# Tuning a Minibinder Against an ABM Domain Protein

Target, an ABM domain-containing protein from Saccharomonospora viridis: MEIRAIAEMRIKPGVEIATVVECARQISSRAEEQDSATIAHNYYVDANRRLLVAHEHYEDSEAMIAHLNNMDPDVTQTLMSSVEVLSMRIFGKVSDELREMLTDFGSPSSSISSVGFTRR

Starting binder, 88 residues: NKDARILNELVDQGDKSSKGFALIFLYQKKNKFAEKIEEKNASSSVKEKLEKFIELIKEFRKAPFKDLKKVAKKILKVLEEIKKELSQ

Modelled complex:
Amino acid sequence: MEIRAIAEMRIKPGVEIATVVECARQISSRAEEQDSATIAHNYYVDANRRLLVAHEHYEDSEAMIAHLNNMDPDVTQTLMSSVEVLSMRIFGKVSDELREMLTDFGSPSSSISSVGFTRR
Amino acid sequence: NKDARILNELVDQGDKSSKGFALIFLYQKKNKFAEKIEEKNASSSVKEKLEKFIELIKEFRKAPFKDLKKVAKKILKVLEEIKKELSQ
């Protein structure tokens, strides 16, 4: 149903952290402006550990696919060449198409059910 | 050109995350081409090239890292052919 994703990335040695943060800001800003079915798209940085974490929330698999299809290829290429993806975990009902798009980032986990709440 | 630069740089890095985004980039191109083909009611020639492009993406996904440059060359050739036909 709703999709949540957590991606953990290591910023490569020699890469300016400010460059990575700017790429992340542009990706999130474009998603906020153009990807209406993207509920949340946040980045968190631990500069001392050179760790970048993305927390993403989508209405469904189609919403995440639409986000992936709409990302700016230059900005995204700059980010992805600047980091090593350590893990990607996906929660929710992942469609076959979304799973195919994300296969090379590892085996995305998925859940058909959940327990808990989100405060409105 | 920009598309060749992006794909070749990602392939040259040769790690899993770079291959992963290269696939996302190719999916973006496929979807853009499909939209233009429908919008323009394009010929069967360009539709066949889109089918070839899709098969090459599948080949790229399955390919070991040592072969990615060869597959990327084939992809870029078909990509430019589609761009050329859609610009006419």

The site is mostly helical. Binder helix 1 lies against target Pro73, Asp74, Gln77 and Ser81. Helix 2 meets a largely hydrophobic patch, including target Leu68, Met80 and Phe105, with acidic Glu100 and Asp104 alongside.

All structures and binding effects here are computed, not measured. Each trial mutates the baseline, the best design so far. Mutated positions always belong to the binder.

## Trial 1: glutamate in place of Lys19, leucine in place of Phe21

These mutations likely make a far looser binder than the baseline. Lys19 forms a salt bridge with target Asp104, and Phe21 packs against target Thr76, Gln77 and Met80. The variant has no reliable pose, but charge reversal and loss of the ring are both plausible costs.

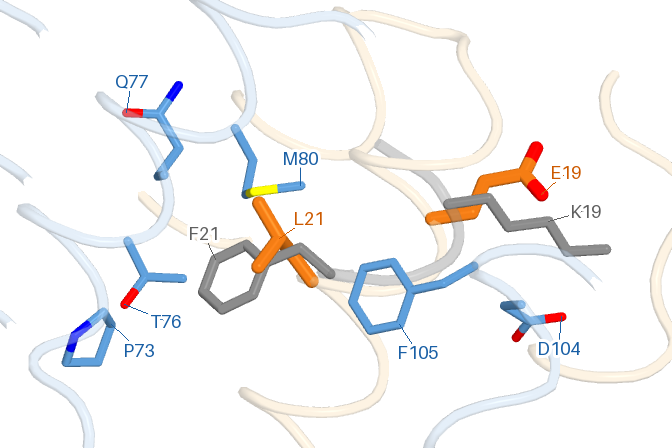
Leu21 and Glu19 with target Thr76, Gln77, Met80 and Asp104; old side chains are gray, new ones orange and target residues blue. Here and below, any dashes link polar atoms that lie close in one sampled model; the description keeps to bonds found in a majority of the models.

## Trial 2: proline in place of Ile24, methionine in place of Arg61

Relative to the baseline, this pair is predicted to weaken association greatly. Ile24 rests on target Leu68 and Phe105, while Arg61, in helix 3, pairs with target Glu100. No dependable pose emerges. Proline probably disrupts helix 2, and methionine cannot form a salt bridge.

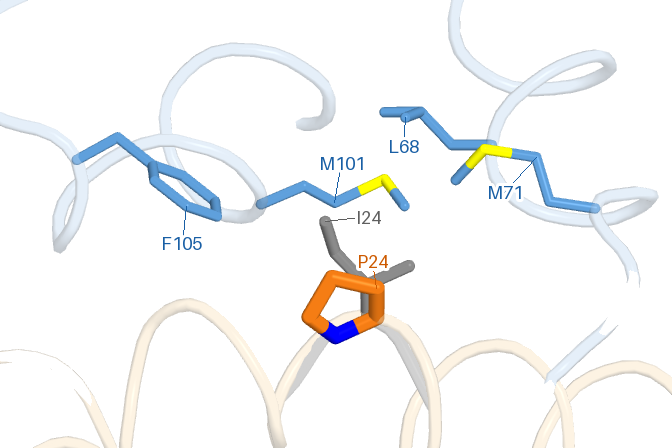
Pro24, laid onto the earlier design's pose, with target Leu68 and Phe105.

## Trial 3: lysine in place of Arg5, tryptophan in place of Ile24

For predicted binding, this combination is detrimental. Lysine keeps the charge that pairs Arg5 with target Asp74, whereas tryptophan adds considerable bulk. Crowding is possible, though the pose is too uncertain to tell.

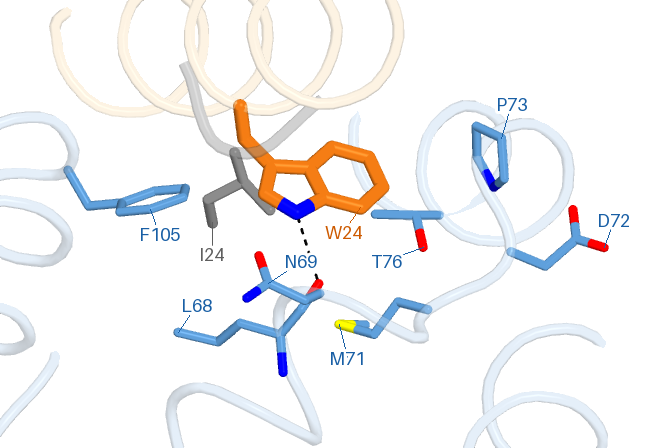
Trp24 with target Leu68, Met71 and Phe105.

## Trial 4: tryptophan in place of Asp15, valine in place of Phe21

Of baseline and variant, the better predicted binder is the baseline, by far. Tryptophan cannot reproduce the salt bridge from loop residue Asp15 to target Lys12, and valine may underfill the ring's space. Again, the pose is unresolved.

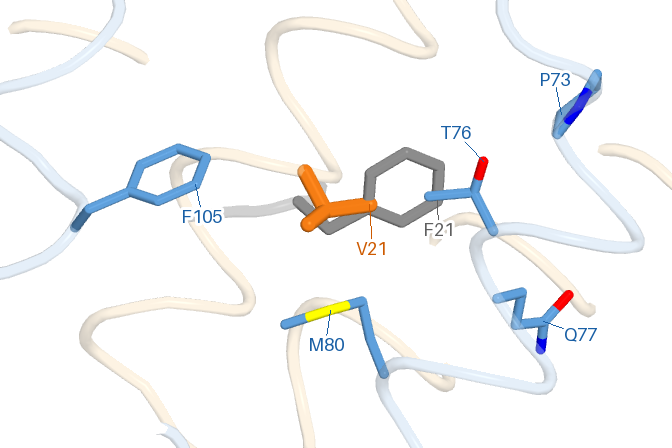
Val21 with target Thr76, Gln77 and Met80.

## Trial 5: valine in place of Phe21, leucine in place of Ile24

Taken together, these mutations appear to disfavor binding in the model. Both retain hydrophobicity but reshape helix 2's contact face, and no trustworthy pose results. Shrinking Phe21 recurs among these losses, although never alone.

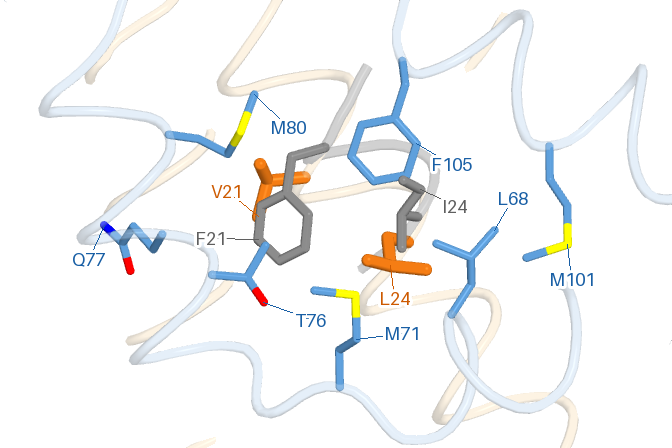
Val21 and Leu24 with target Leu68, Met80 and Phe105.

## Trial 6: glutamate in place of Lys16, tyrosine in place of Phe21

The prediction: essentially no change in binding. Tyr21 keeps phenylalanine's contacts, suggesting that an aromatic ring suits this spot. Where Lys16 lay against target Asp104, Glu16 brings a like charge, and binder Lys19 loses its salt bridge, with little net effect. The starting design remains the baseline.

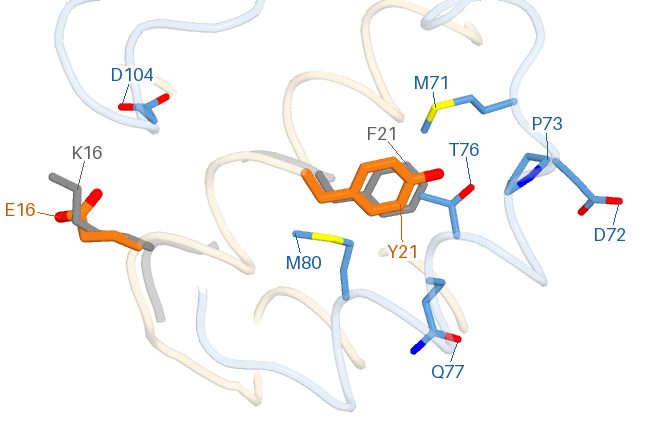
Tyr21 and Glu16 with target Thr76, Gln77, Met80 and Asp104.

## Trial 7: arginine in place of Tyr27, glycine in place of Pro64

These mutations likely make a far tighter binder, and both enter the baseline. Tyr27 hydrogen-bonds to target Glu100 and packs on target Met101. Arg27 keeps Met101, trading Glu100 for a salt bridge with target Glu97 and a hydrogen bond to target Asn69. Positive charge plausibly suits this acidic edge. Loop position 64 has no persistent target contact either way, but glycine could contribute indirectly.

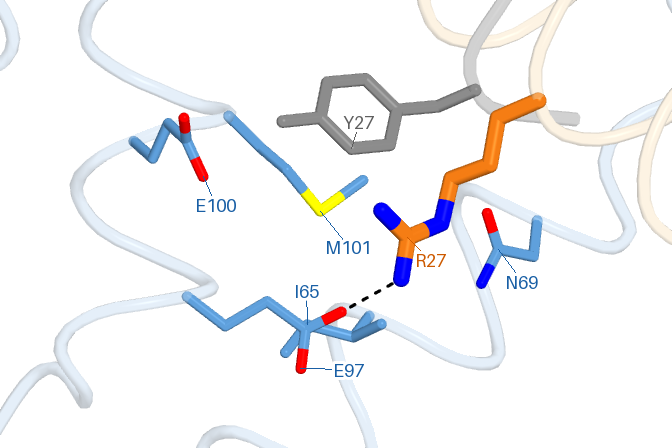
Arg27 with target Asn69, Glu97, Glu100 and Met101.

## Trial 8: methionine in place of Ser18, asparagine in place of Leu23

Relative to the baseline, this pair is expected to weaken association sharply. Met18 packs on target Met80, which serine only grazes, and Asn23 retains leucine's contact with target Asp104. The contacts do not explain the loss, though asparagine is generally a poor helix former.

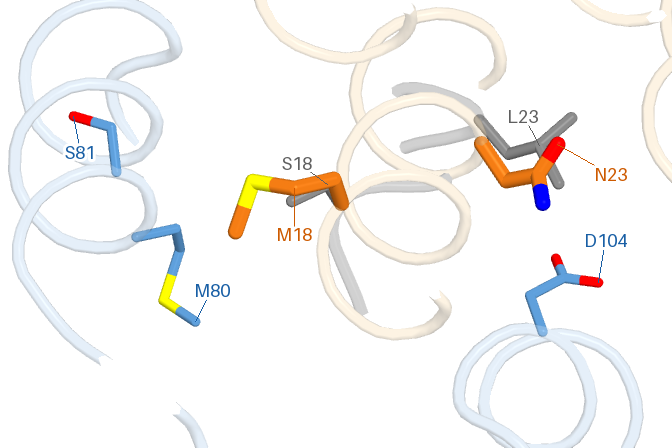
Asn23 and Met18 with target Met80, Ser81 and Asp104.

## Trial 9: tyrosine in place of Gln13, lysine in place of Arg27

For predicted binding, this combination is neutral and is not kept. Tyr13 lies against target Ser81, as glutamine does. Lys27 loses arginine's interactions and just brushes target Asn69. Those interactions may be dispensable, or offset by gains such as binder Gly20's backbone hydrogen bond with target Asp104.

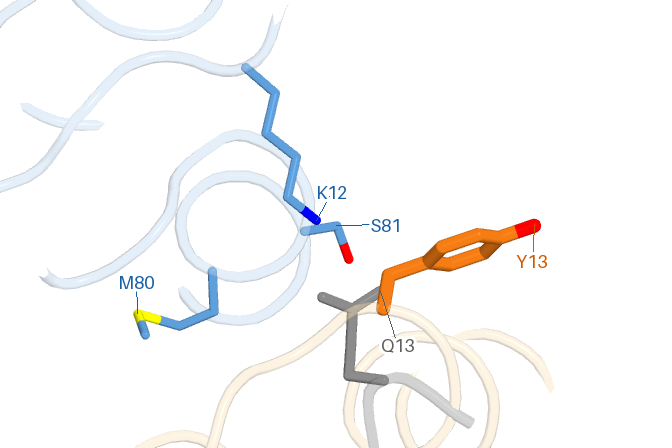
Tyr13 with target Lys12, Met80 and Ser81.

## Trial 10: arginine in place of Gln13, phenylalanine in place of Ser18

Of the two designs, the baseline is the much better predicted binder. Arg13 still touches target Ser81 but approaches target Lys12, a likely repulsion. Phe18 adds packing on target Met80. Both enlargements of Ser18 accompany large losses, hinting at limited room.

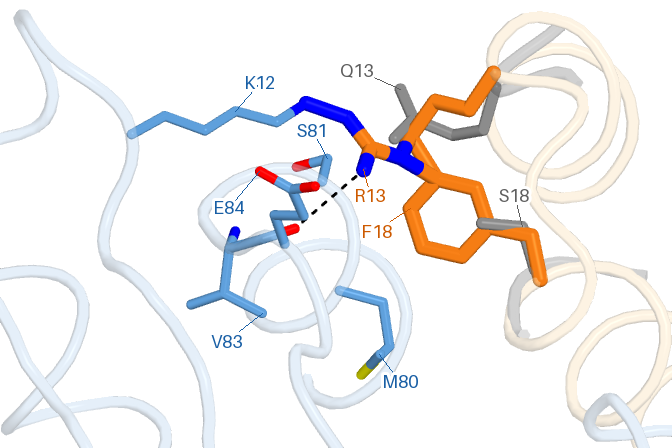
Arg13 and Phe18 with target Lys12, Met80 and Ser81.

## Trial 11: phenylalanine in place of Glu9, isoleucine in place of Arg61

Taken together, these mutations appear strongly to disfavor modelled binding. Phe9 spreads across target Gln77, Met80 and Ser81 but gives up the hydrogen bond to Gln77. Ile61 loses arginine's salt bridge, which in this baseline is with target Asp104. The new packing apparently cannot replace these polar links.

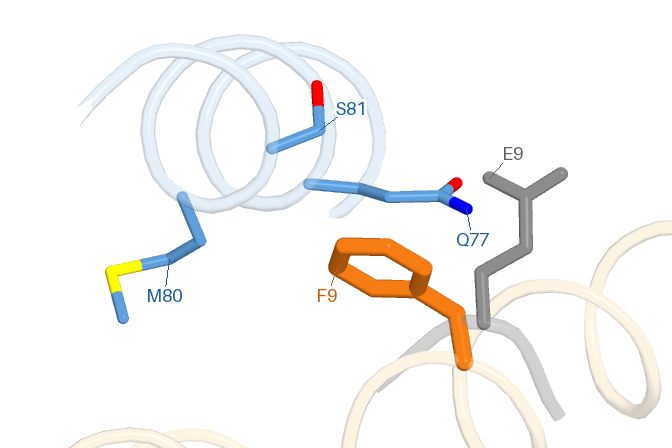
Phe9 with target Gln77, Met80 and Ser81.

## Trial 12: arginine in place of Ser17, tryptophan in place of Ile24

The prediction: a much worse binder. Arg17 packs on target Val85, which serine only skims. Trp24 extends isoleucine's contacts to target Met71, Pro73 and Thr76 and hydrogen-bonds to target Leu68's backbone. However, binder Glu9, Gln13 and Lys16 lose packing, so the added bulk may unsettle the fit.

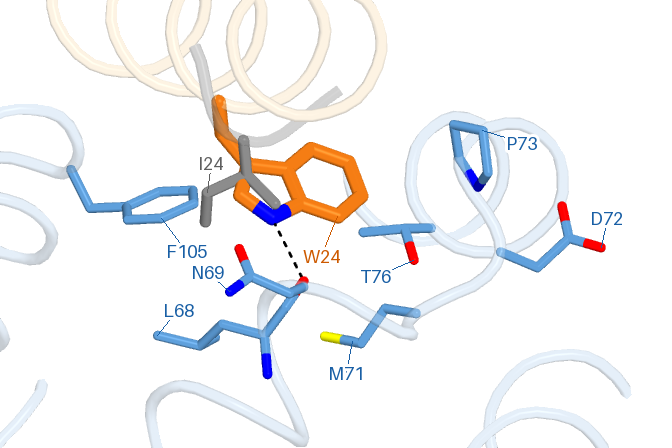
Trp24 with target Leu68, Met71, Pro73, Thr76 and Phe105.

## Trial 13: phenylalanine in place of Ile6, glutamate in place of Leu10

These mutations likely make a far looser binder. Phe6 keeps target Pro73 but shifts from target Asp74 to Gln77, and binder Arg5 loses its salt bridge. Glu10 replaces packing against target Gln77 with a hydrogen bond, perhaps too little reward for partly burying a charge.

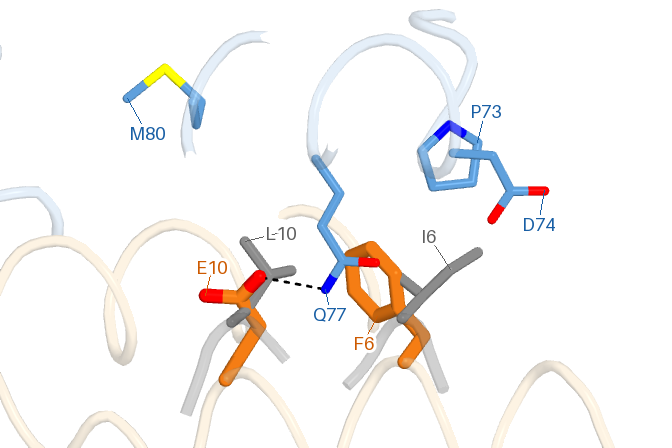
Phe6 and Glu10 with target Pro73, Asp74, Gln77 and Met80.

## Trial 14: serine in place of Ile6, aspartate in place of Ser17

Relative to the baseline, this pair barely alters predicted association and is set aside. Ser6 retains target Pro73 and now hydrogen-bonds to target Asp74. Asp17 packs on target Val85 and hydrogen-bonds to target Gly106's backbone. These gains may balance the links binder Arg27 loses to target Asn69 and Glu97.

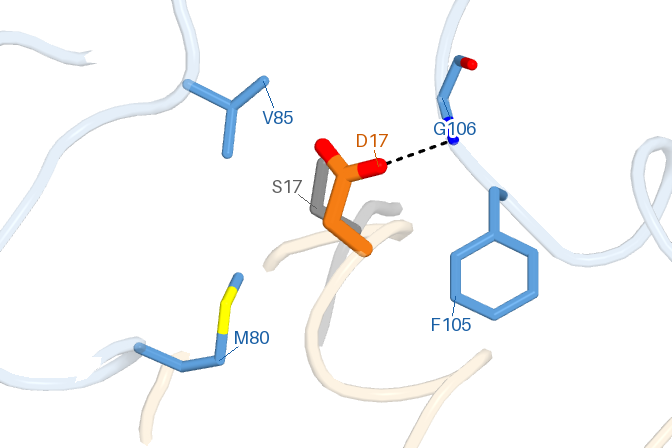
Asp17 with target Met80, Val85, Phe105 and Gly106.

## Trial 15: isoleucine in place of Leu10, methionine in place of Phe25

For predicted binding, this combination is highly detrimental. Ile10 still meets target Gln77, and Met25 still meets target Pro73. Such similar contacts leave the drop unexplained; side-chain shape may matter.

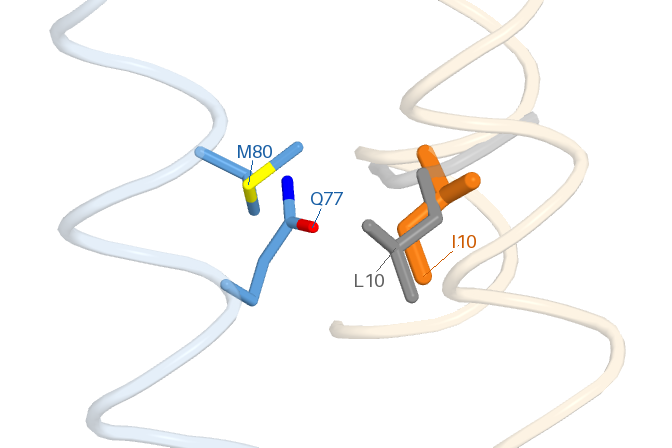
Ile10 with target Gln77 and Met80.

## Trial 16: arginine in place of Lys16, valine in place of Ile24

Of the two designs, the better predicted binder is the variant, which becomes the baseline. Lys16 touches target Asp104, Phe105 and Gly106; Arg16 keeps only Gly106. Val24 holds target Phe105 but releases Leu68. Reduced contact does not explain the gain, though valine might let helix 2 settle more comfortably.

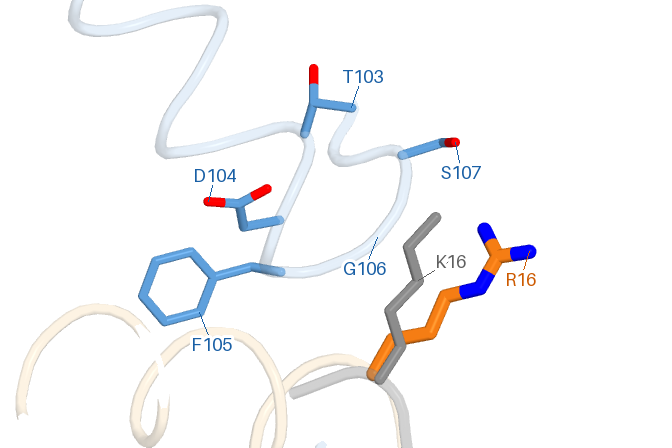
Arg16 with target Asp104, Phe105 and Gly106.

## Trial 17: alanine in place of Ser17, alanine in place of Val46

Taken together, these mutations appear binding-neutral in the model and are not kept. Ala17 rests on target Val85 like serine, suggesting the hydroxyl is dispensable. Position 46, in helix 3, has no lasting target contact before or after.

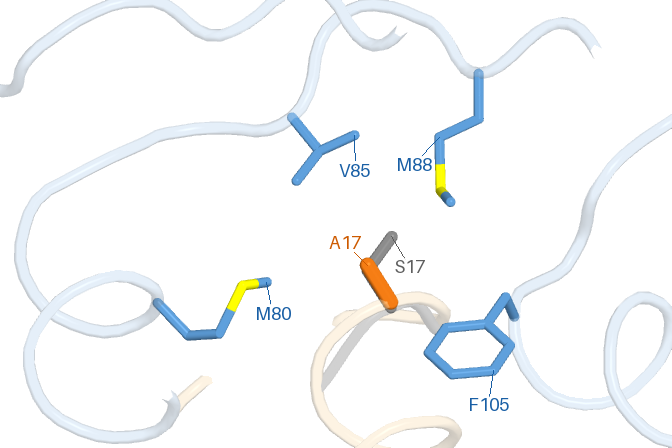
Ala17 with target Met80, Val85 and Phe105.

## The resulting design

The best design, from trial 16, carries Arg16, Val24, Arg27 and Gly64. It has a confidently modelled interface and is predicted to bind far better than the start.

Final sequence: NKDARILNELVDQGDRSSKGFALVFLRQKKNKFAEKIEEKNASSSVKEKLEKFIELIKEFRKAGFKDLKKVAKKILKVLEEIKKELSQ

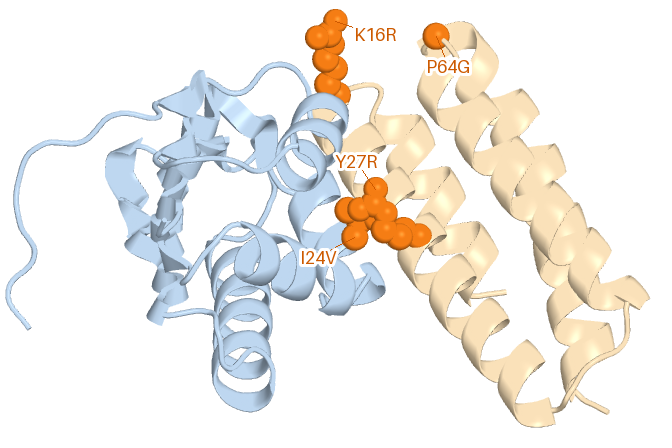
The final complex, target pale blue and binder pale orange, with side chains that differ from the start as orange spheres.

## What this target wants

Because mutations came in pairs, individual preferences remain inferences. The predictions favor a hydrophobic center on binder helix 2: an aromatic residue at 21 against target Thr76 and Met80, compact valine at 24 against target Phe105, and the original Leu23 and Phe25.

Around it, they favor positive charge at binder 27, beside target Met101, and Arg61 paired with target Asp104. Binder Gln28 supplies hydrogen bonds to the backbone of target Leu68, Asn69 and Met71. On helix 1, the favored design keeps Lys2 and Arg5 against target Asp74, with Glu9 and Leu10 against target Gln77. Binder positions 6 and 17 tolerate small side chains.

The predictions argue against shrinking binder Phe21, proline or tryptophan at 24, bulk at 18, positive charge facing target Lys12, and uncharged replacements for binder Arg61. Above all, they favor fit over extra contact.